Target: Mycothiol-dependent maleylpyruvate isomerase metal-binding domain-containing protein, from bacteria.

Target sequence: MTFEEQIQQLEHCVEAFAGSIALLDERLMLTKVTNWTARDIVAHLIGWNRYIVRGGGQILLSELPFYDVDPGPDYSNVNAALVREYADTDRSALLQSLNASARELTSFLRALDPGAWDRDFGVRHKGETLTVKSTVDDPIADYRHHRAQLEEFRSRAGVQDAPPPGRGDGA

Starting nanobody (VHH), numbered sequentially: DVQLVESGGGLVQPGGSLRLSCAASESSIEGKIMAWYRQGPGEQRELVAVILPSDLEVYADSVKGRFTISRDNAKNMVYLLMSNLRPEDTAVYYCNRVLGGPWGQGTQVTVSS

Predicted starting complex, target first:
């Protein structure tokens, strides 16, 4: 997958996820999907969009991203802090912040020189090389995961009208 | 291609301050990641600070809290404000993009008592 194709995949994943959120009424936004409501999930994704921008900048400086310094199991404390910071009661404001933070992320990625995308700047985490490319793979997977959670939730709640699949969700 | 001219270096005592300037020409820096690098005697050139298109600043641990990167897109300028300078900050300082084109001449910073 080329650099531009991966950015387009991220954009498609954000759009598909946002579309799933837009179909939930306010009551369902505040109903537990897992241990998190849909609102909490959106806040988590907003937070990680911004964290990946800063962490990507750190990788360019050959520094370990701050969220990887003593992250704890499953990043649970990091995620809880992001949910508290970015949660909002207004679905429209949440979607606006999600789209704005995603554009901040894609703007950062498109500002990279082509050779910086998958370059090894010497950053290691748990024996593996971190690149800017590898940090973008995480949000793509996370958006797909949370969209799948929302589809299961809507099925449990008896919501019959699923959104049309996005381009990257066509399977 | 961006042409880059660094200035503002000099001899300074430990604990002192300097402000480096980088004048860009031929192309706009707006929308680009701009960076300051340094190269100490016998060392490889290392990146010390970047400024993102959103104006988010990211620093190497060795300079965090002491250096401030900034830019002025209208003047096509990048700056590095260095404070609380230490002898280990002695280097030739360069600006560029991350993995950018040709290097300028740089500007020498010497921190010595």
């Amino acid at each position: 997958m080329t650099f531009e194709e991966q950015i387009q995949q991220l954009e498609h994943c954000v759009e598909a996820f946002a579309g799933s959120i837009a179909l939930l009424d306010e009551r369902l936004m505040l109903t537990k999907v897992t241990n998190w409501t849909a609102r909490d999930i959106v806040a988590h994704l907003i937070g990680w969009n911004r964290y990946i921008v800063r962490g990507g900048g750190q990788i360019l400086l050959s520094e370990l991203p701050f969220y990887d310094v003593d992250p704890g199991p499953d990043y649970s404390n990091v995620n809880a802090a992001l949910v508290r910071e970015y949660a909002d009661t207004d679905r429209s404001a949440l979607l606006q912040s999600l789209n704005a933070s995603a554009r901040e992320l894609t703007s950062f990625l498109r500002a990279l020189d082509p050779g910086a995308w998958d370059r090894d700047f010497g950053v290691r985490h748990k024996g593996e090389t971190l690149t800017v490319k590898s940090t973008v793979d995480d949000p793509i997977a996370d958006y797909r995961h949370h969209r799948a959670q929302l589809e299961e939730f809507r099925s449990r709640a008896g919501v019959q009208d699923a959104p049309p699949p996005g381009r990257g969700d066509g399977a | 291609d961006v042409q880059l001219v660094e200035s503002g270096g000099g001899l300074v005592q430990p604990g002192g301050s300097l402000r480096l300037s980088c004048a860009a020409s031929e192309s706009s820096i707006e929308g680009k990641i701009m960076a300051w690098y340094r190269q100490g005697p016998g060392e490889q050139r290392e990146l010390v600070a970047v400024i993102l298109p959103s104006d988010l600043e990211v620093y190497a641990d060795s300079v965090k809290g002491r250096f401030t990167i900034s830019r002025d897109n209208a003047k096509n300028m990048v700056y590095l404000l260095m404070s609380n300078l230490r002898p280990e900050d002695t280097a030739v300082y360069y600006c560029n993009r991350v993995l950018g084109g040709p290097w300028g001449q740089g500007t020498q910073v010497t921190v010595s008592s």

All structures and binding outcomes below are computed predictions, and none was measured.

## Round 1: E57I/R97S

Binder E57, in CDR2, only grazed target R54, while binder R97, in CDR3, formed a salt bridge with target D113. Replacing both was predicted to weaken binding greatly, so the starting design remained the current lead.

The variant could not be placed reliably on the target. Losing the salt bridge may have contributed, but the effects of the two replacements could not be separated.

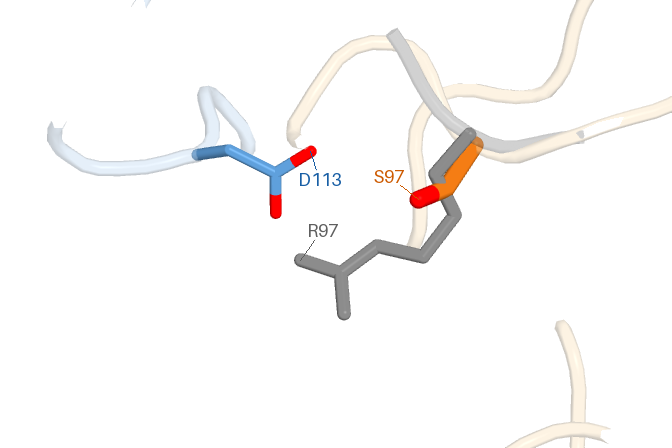
R97S near target D113, with the variant laid onto the earlier pose (old side chain gray, new one orange, target residues blue). Each close-up shows one of several predicted models, with close polar atoms joined by dashes; only those that persist from model to model count as bonds in the text.

## Round 2: V98L

Binder V98, in CDR3, rested against target L60 and F121. With leucine there, the modelled interface deteriorated sharply, and valine stayed.

No dependable binding arrangement emerged. Leucine is also hydrophobic, but it is longer and branches farther from the backbone, so it may have fitted this patch poorly.

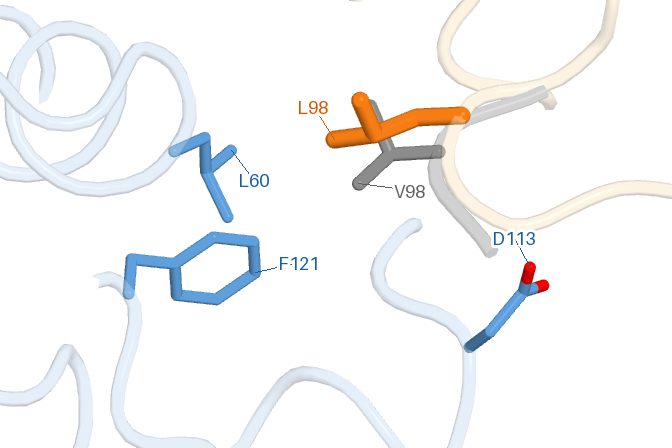
V98L with target L60, D113 and F121.

## Round 3: I33L/L99V

Binder I33, in CDR1, lay against target F108, A111 and L112, and binder L99, in CDR3, against target G115, A116 and R119. The pair was expected to reduce affinity substantially and was dropped.

The binding geometry became uncertain. Both replacements kept hydrophobic character while altering shape, which suggests that at least one site needed a close fit.

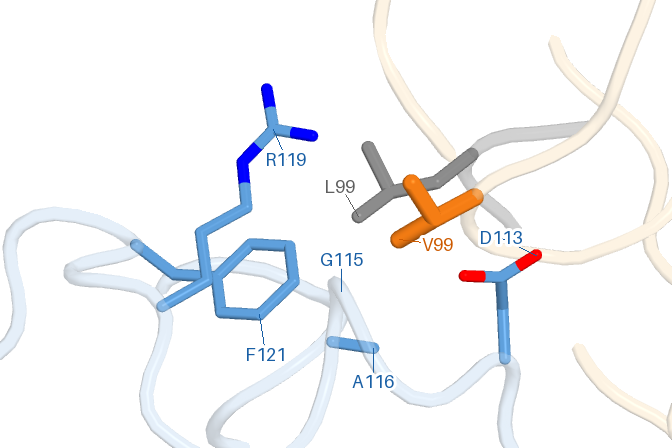
L99V with target D113, G115, A116, R119 and F121.

## Round 4: L52F

Binder L52, in CDR2, contacted target F108. A large loss of binding was predicted for phenylalanine, leaving the current lead unchanged.

The model found no convincing placement for this variant. Neighbouring aromatic rings can stack favorably, but there was probably too little room for another ring beside target F108.

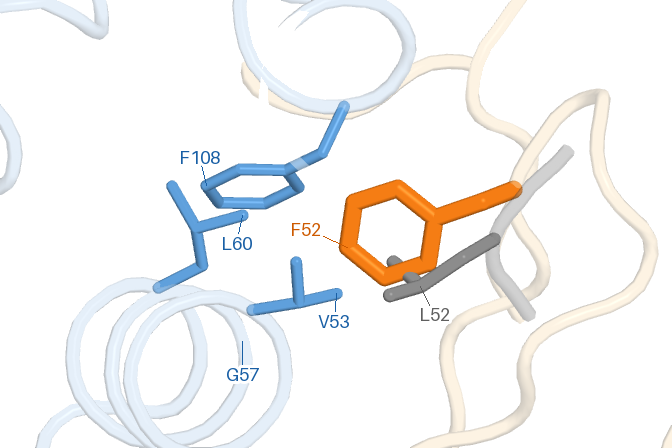
L52F with target V53, G57, L60 and F108.

## Round 5: G101R

Binder G101, in CDR3, had no persistent contact with the target. Arginine was predicted to strengthen binding, and this variant became the current lead.

R101 made no lasting contact either, so the contacts did not explain the gain. Replacing a flexible glycine might have steadied the loop.

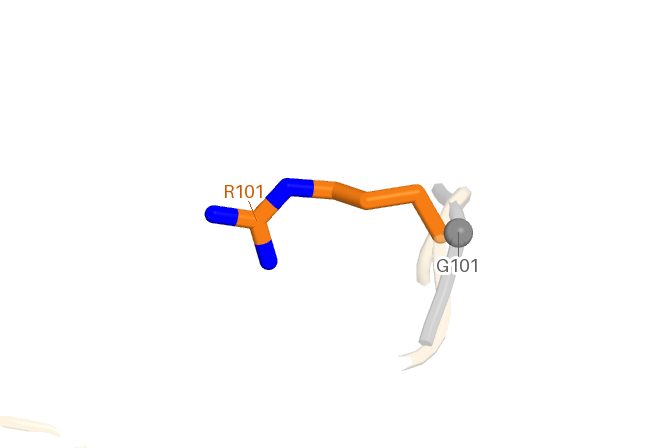
G101R, with no target residue close enough to be drawn.

## Round 6: L99D

In the current lead, binder L99 sat against target D113, G115, A116 and R119. Expected affinity fell steeply with aspartate, and the replacement was discarded.

No trustworthy complex was obtained. Although aspartate could in principle pair with target R119, it probably gave up leucine's nonpolar fit while bringing a negative charge close to target D113.

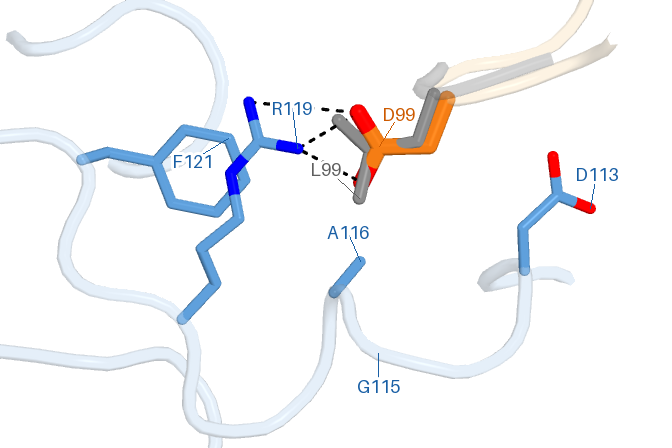
L99D with target D113, G115, A116, R119 and F121.

## Round 7: L52A/Y59H

Binder L52 still leaned on target F108, and binder Y59, also in CDR2, brushed target L61. The modelled interface improved greatly, and both replacements joined G101R in the current lead.

A52 only skimmed target V53 and F108, and H59 lightly touched target L61 and E63. The new packing appeared nearby: binder P53 met target F108, binder S54 met target E104, and binder L56 met target V53. A smaller residue at 52 may have let CDR2 settle against the target's helices, consistent with the result for phenylalanine. Neither replacement was tested alone, however, so the credit belongs to the pair.

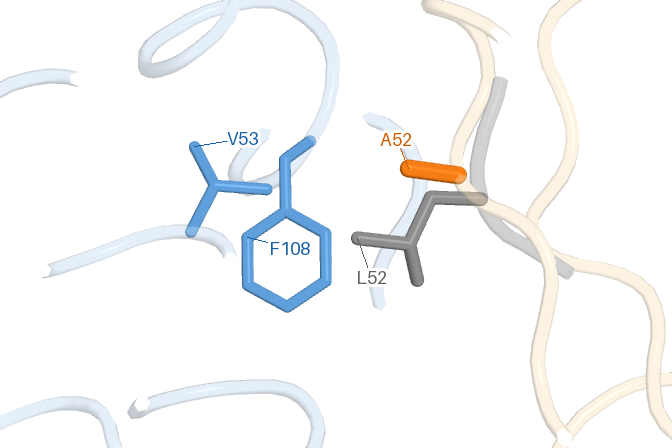
L52A with target V53 and F108.

## Round 8: L99I

Binder L99 contacted target G115, A116 and R119 in the current lead. Its isomer, isoleucine, was predicted to weaken binding considerably and was not kept.

I99 retained those neighbours and added target D113 and F121, while binder R97 regained its salt bridge with target D113. The added contacts did not account for the loss. Isoleucine branches right beside the backbone, which may have strained the loop or worsened the fit.

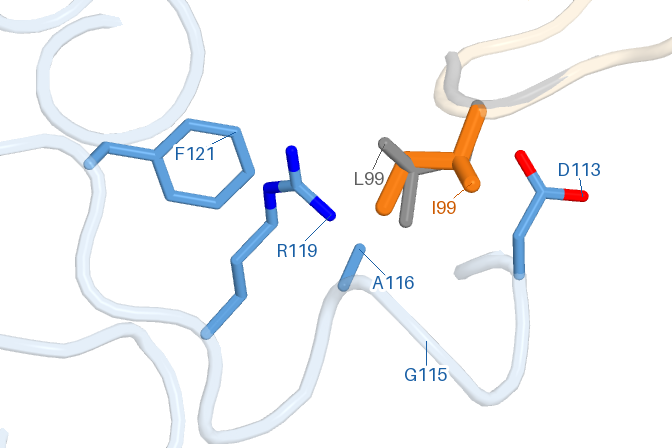
L99I with target D113, G115, A116, R119 and F121.

## Round 9: V50A

Binder V50, in CDR2, made only glancing contact with target G57. Trimming it to alanine was expected to reduce affinity markedly, so valine was retained.

The variant had no well-defined position on the target. Such a light contact hardly explained this, and valine may instead have supported the binder's own surface.

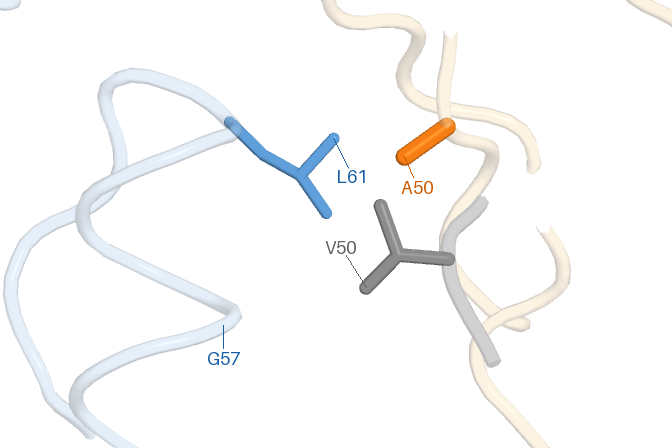
V50A with target G57 and L61.

## Round 10: I33W

Binder I33 was nestled against target F108, A111 and L112. Tryptophan caused a severe deterioration of the modelled interface, and the current lead stood.

The model could not settle on a credible complex. The large indole ring was probably too bulky for a site that accommodated isoleucine.

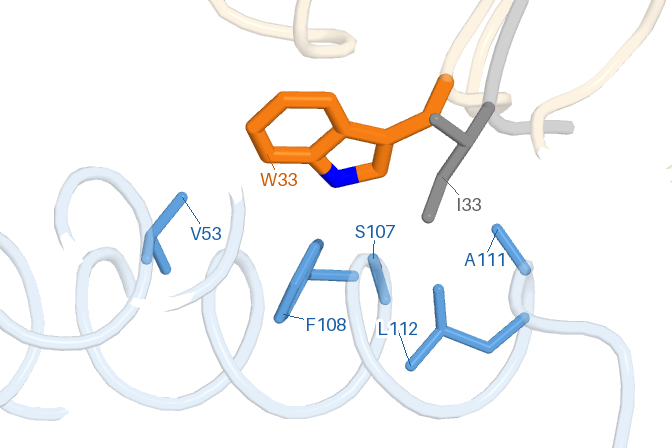
I33W with target V53, S107, F108, A111 and L112.

## Round 11: L56I

Binder L56, in CDR2, lay against target V53 and R54. Isoleucine was expected to enhance affinity and was carried forward into the current lead.

I56 kept the contact with target V53 but no longer packed against target R54. Its shape may have suited V53 or the local backbone better, although the contacts alone did not show why.

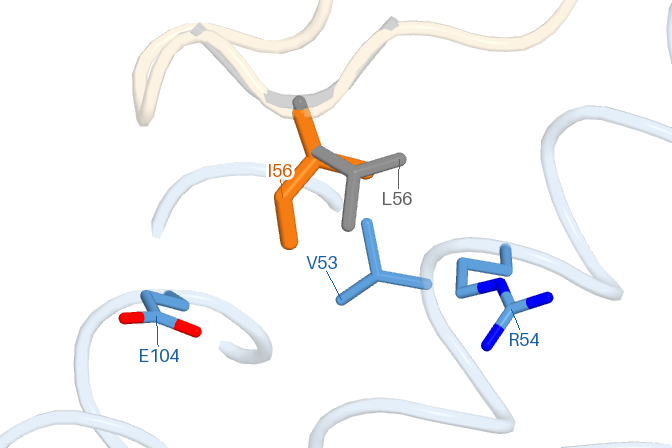
L56I with target V53, R54 and E104.

## Round 12: L99V

Binder L99 covered target D113, G115, A116 and R119. Valine, this time on its own, was predicted to weaken binding greatly and was set aside.

V99 contacted target D113 and A116 and formed a backbone hydrogen bond to D113, but lost target G115 and R119. Shorter reach may have mattered. Since isoleucine and aspartate also fared poorly, the site appeared to need leucine's particular combination of shape and hydrophobicity.

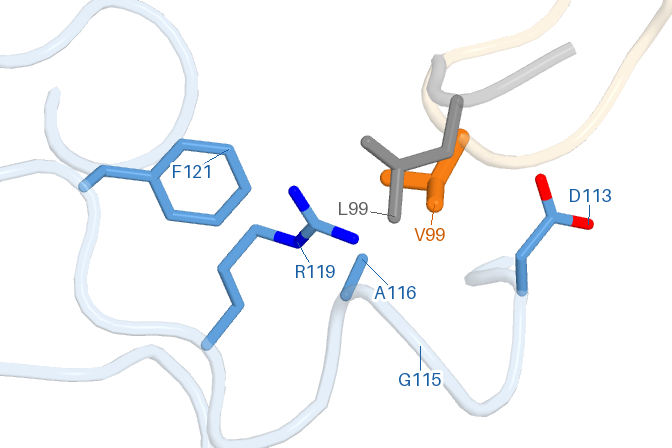
L99V with target D113, G115, A116, R119 and F121.

## Round 13: V50T

Binder V50 was again just within reach of target G57. The modelled interface deteriorated substantially with threonine, so the current lead was unchanged.

T50 kept that faint contact. Elsewhere, binder I56 picked up target R54, while binder P53 lost target F108. Threonine resembles valine with a hydroxyl in place of one methyl group. Together with the alanine result, this suggested that valine's full nonpolar bulk helped position CDR2.

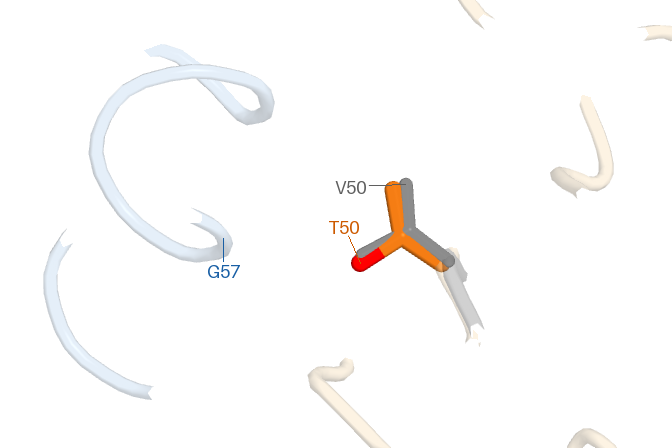
V50T with target G57.

## Round 14: G31D

Binder G31, in CDR1, grazed target A111. Aspartate left predicted binding essentially unchanged and was not adopted.

D31 grazed the same residue, probably because this position lay at the rim, with room for a charge. Binder P53 again lost target F108, so that loss alone was unlikely to explain round 13.

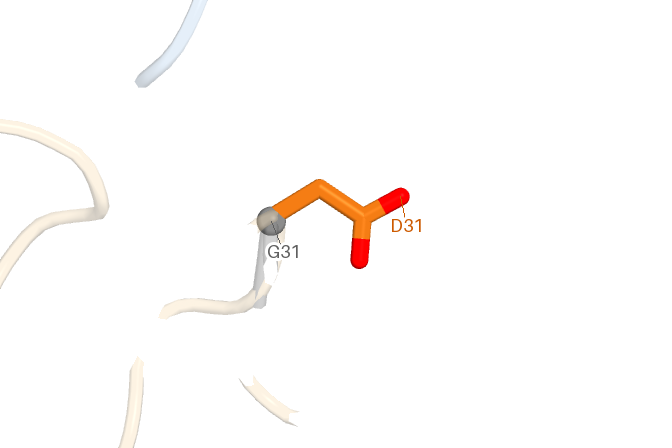
G31D, with no target residue close enough to be drawn.

## Round 15: P53K/V98H

Binder P53 rested on target S107, F108 and A111, and binder V98 on target L60. A large drop in affinity was expected for the pair, and neither replacement was kept.

No reliable binding mode remained. Both replacements put larger, more polar side chains against mostly nonpolar surfaces, and lysine also removed proline's backbone constraint. Either or both could have been responsible.

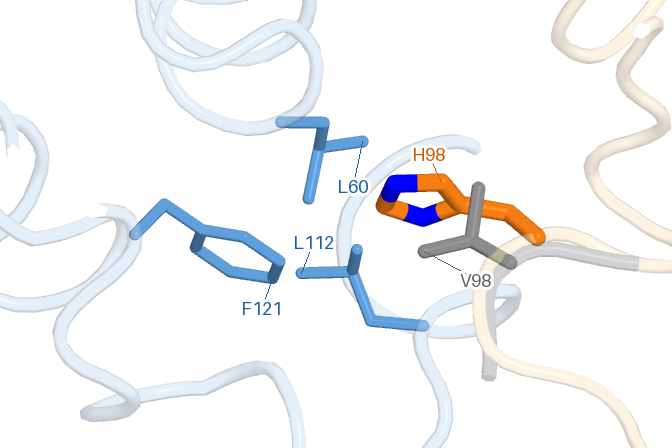
V98H with target L60, L112 and F121, with the variant laid onto the earlier pose.

## The resulting design

The best design came from round 11 and carried L52A/L56I/Y59H/G101R. It was predicted to bind far more strongly than the starting nanobody, with a confidently modelled interface.

Final sequence: DVQLVESGGGLVQPGGSLRLSCAASESSIEGKIMAWYRQGPGEQRELVAVIAPSDIEVHADSVKGRFTISRDNAKNMVYLLMSNLRPEDTAVYYCNRVLGRPWGQGTQVTVSS

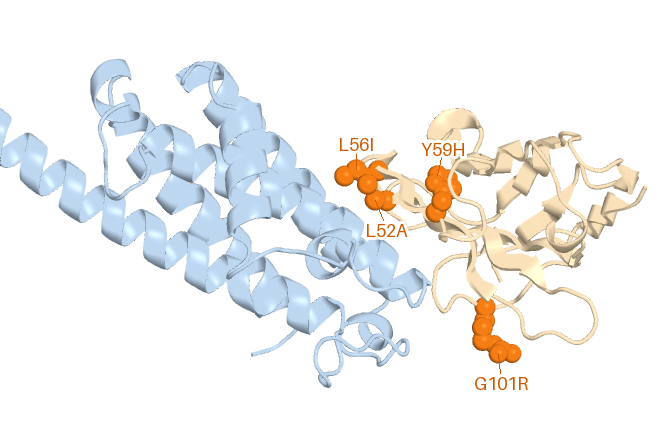
The whole final complex, with the target pale blue, the binder pale orange and side chains that differ from the start as orange spheres.

## What this target wants from a binder

The predictions favor closely fitted aliphatic side chains: binder I33 on target F108, A111 and L112, binder V98 on target L60, and binder L99 on target D113, G115, A116 and R119. Even conservative replacements at 98 and 99 were predicted to weaken binding greatly.

In CDR2, they favor nonpolar V50, small A52 together with H59, and I56 against target V53. Binder P53 covers target S107, F108 and A111, with binder S54 beside target E104. R101 is also favored, despite lacking a steady contact.

Binder L47 and V58 pack around target L61, and binder D61 makes a backbone hydrogen bond to target E63 despite their like charges. These positions were never varied, so their preferences remain unknown.

The predictions argue against large rings at binder positions 33 and 52, a smaller or polar residue at 50, and charge or branching next to the backbone at 99. Throughout, they reward fit more consistently than added contacts.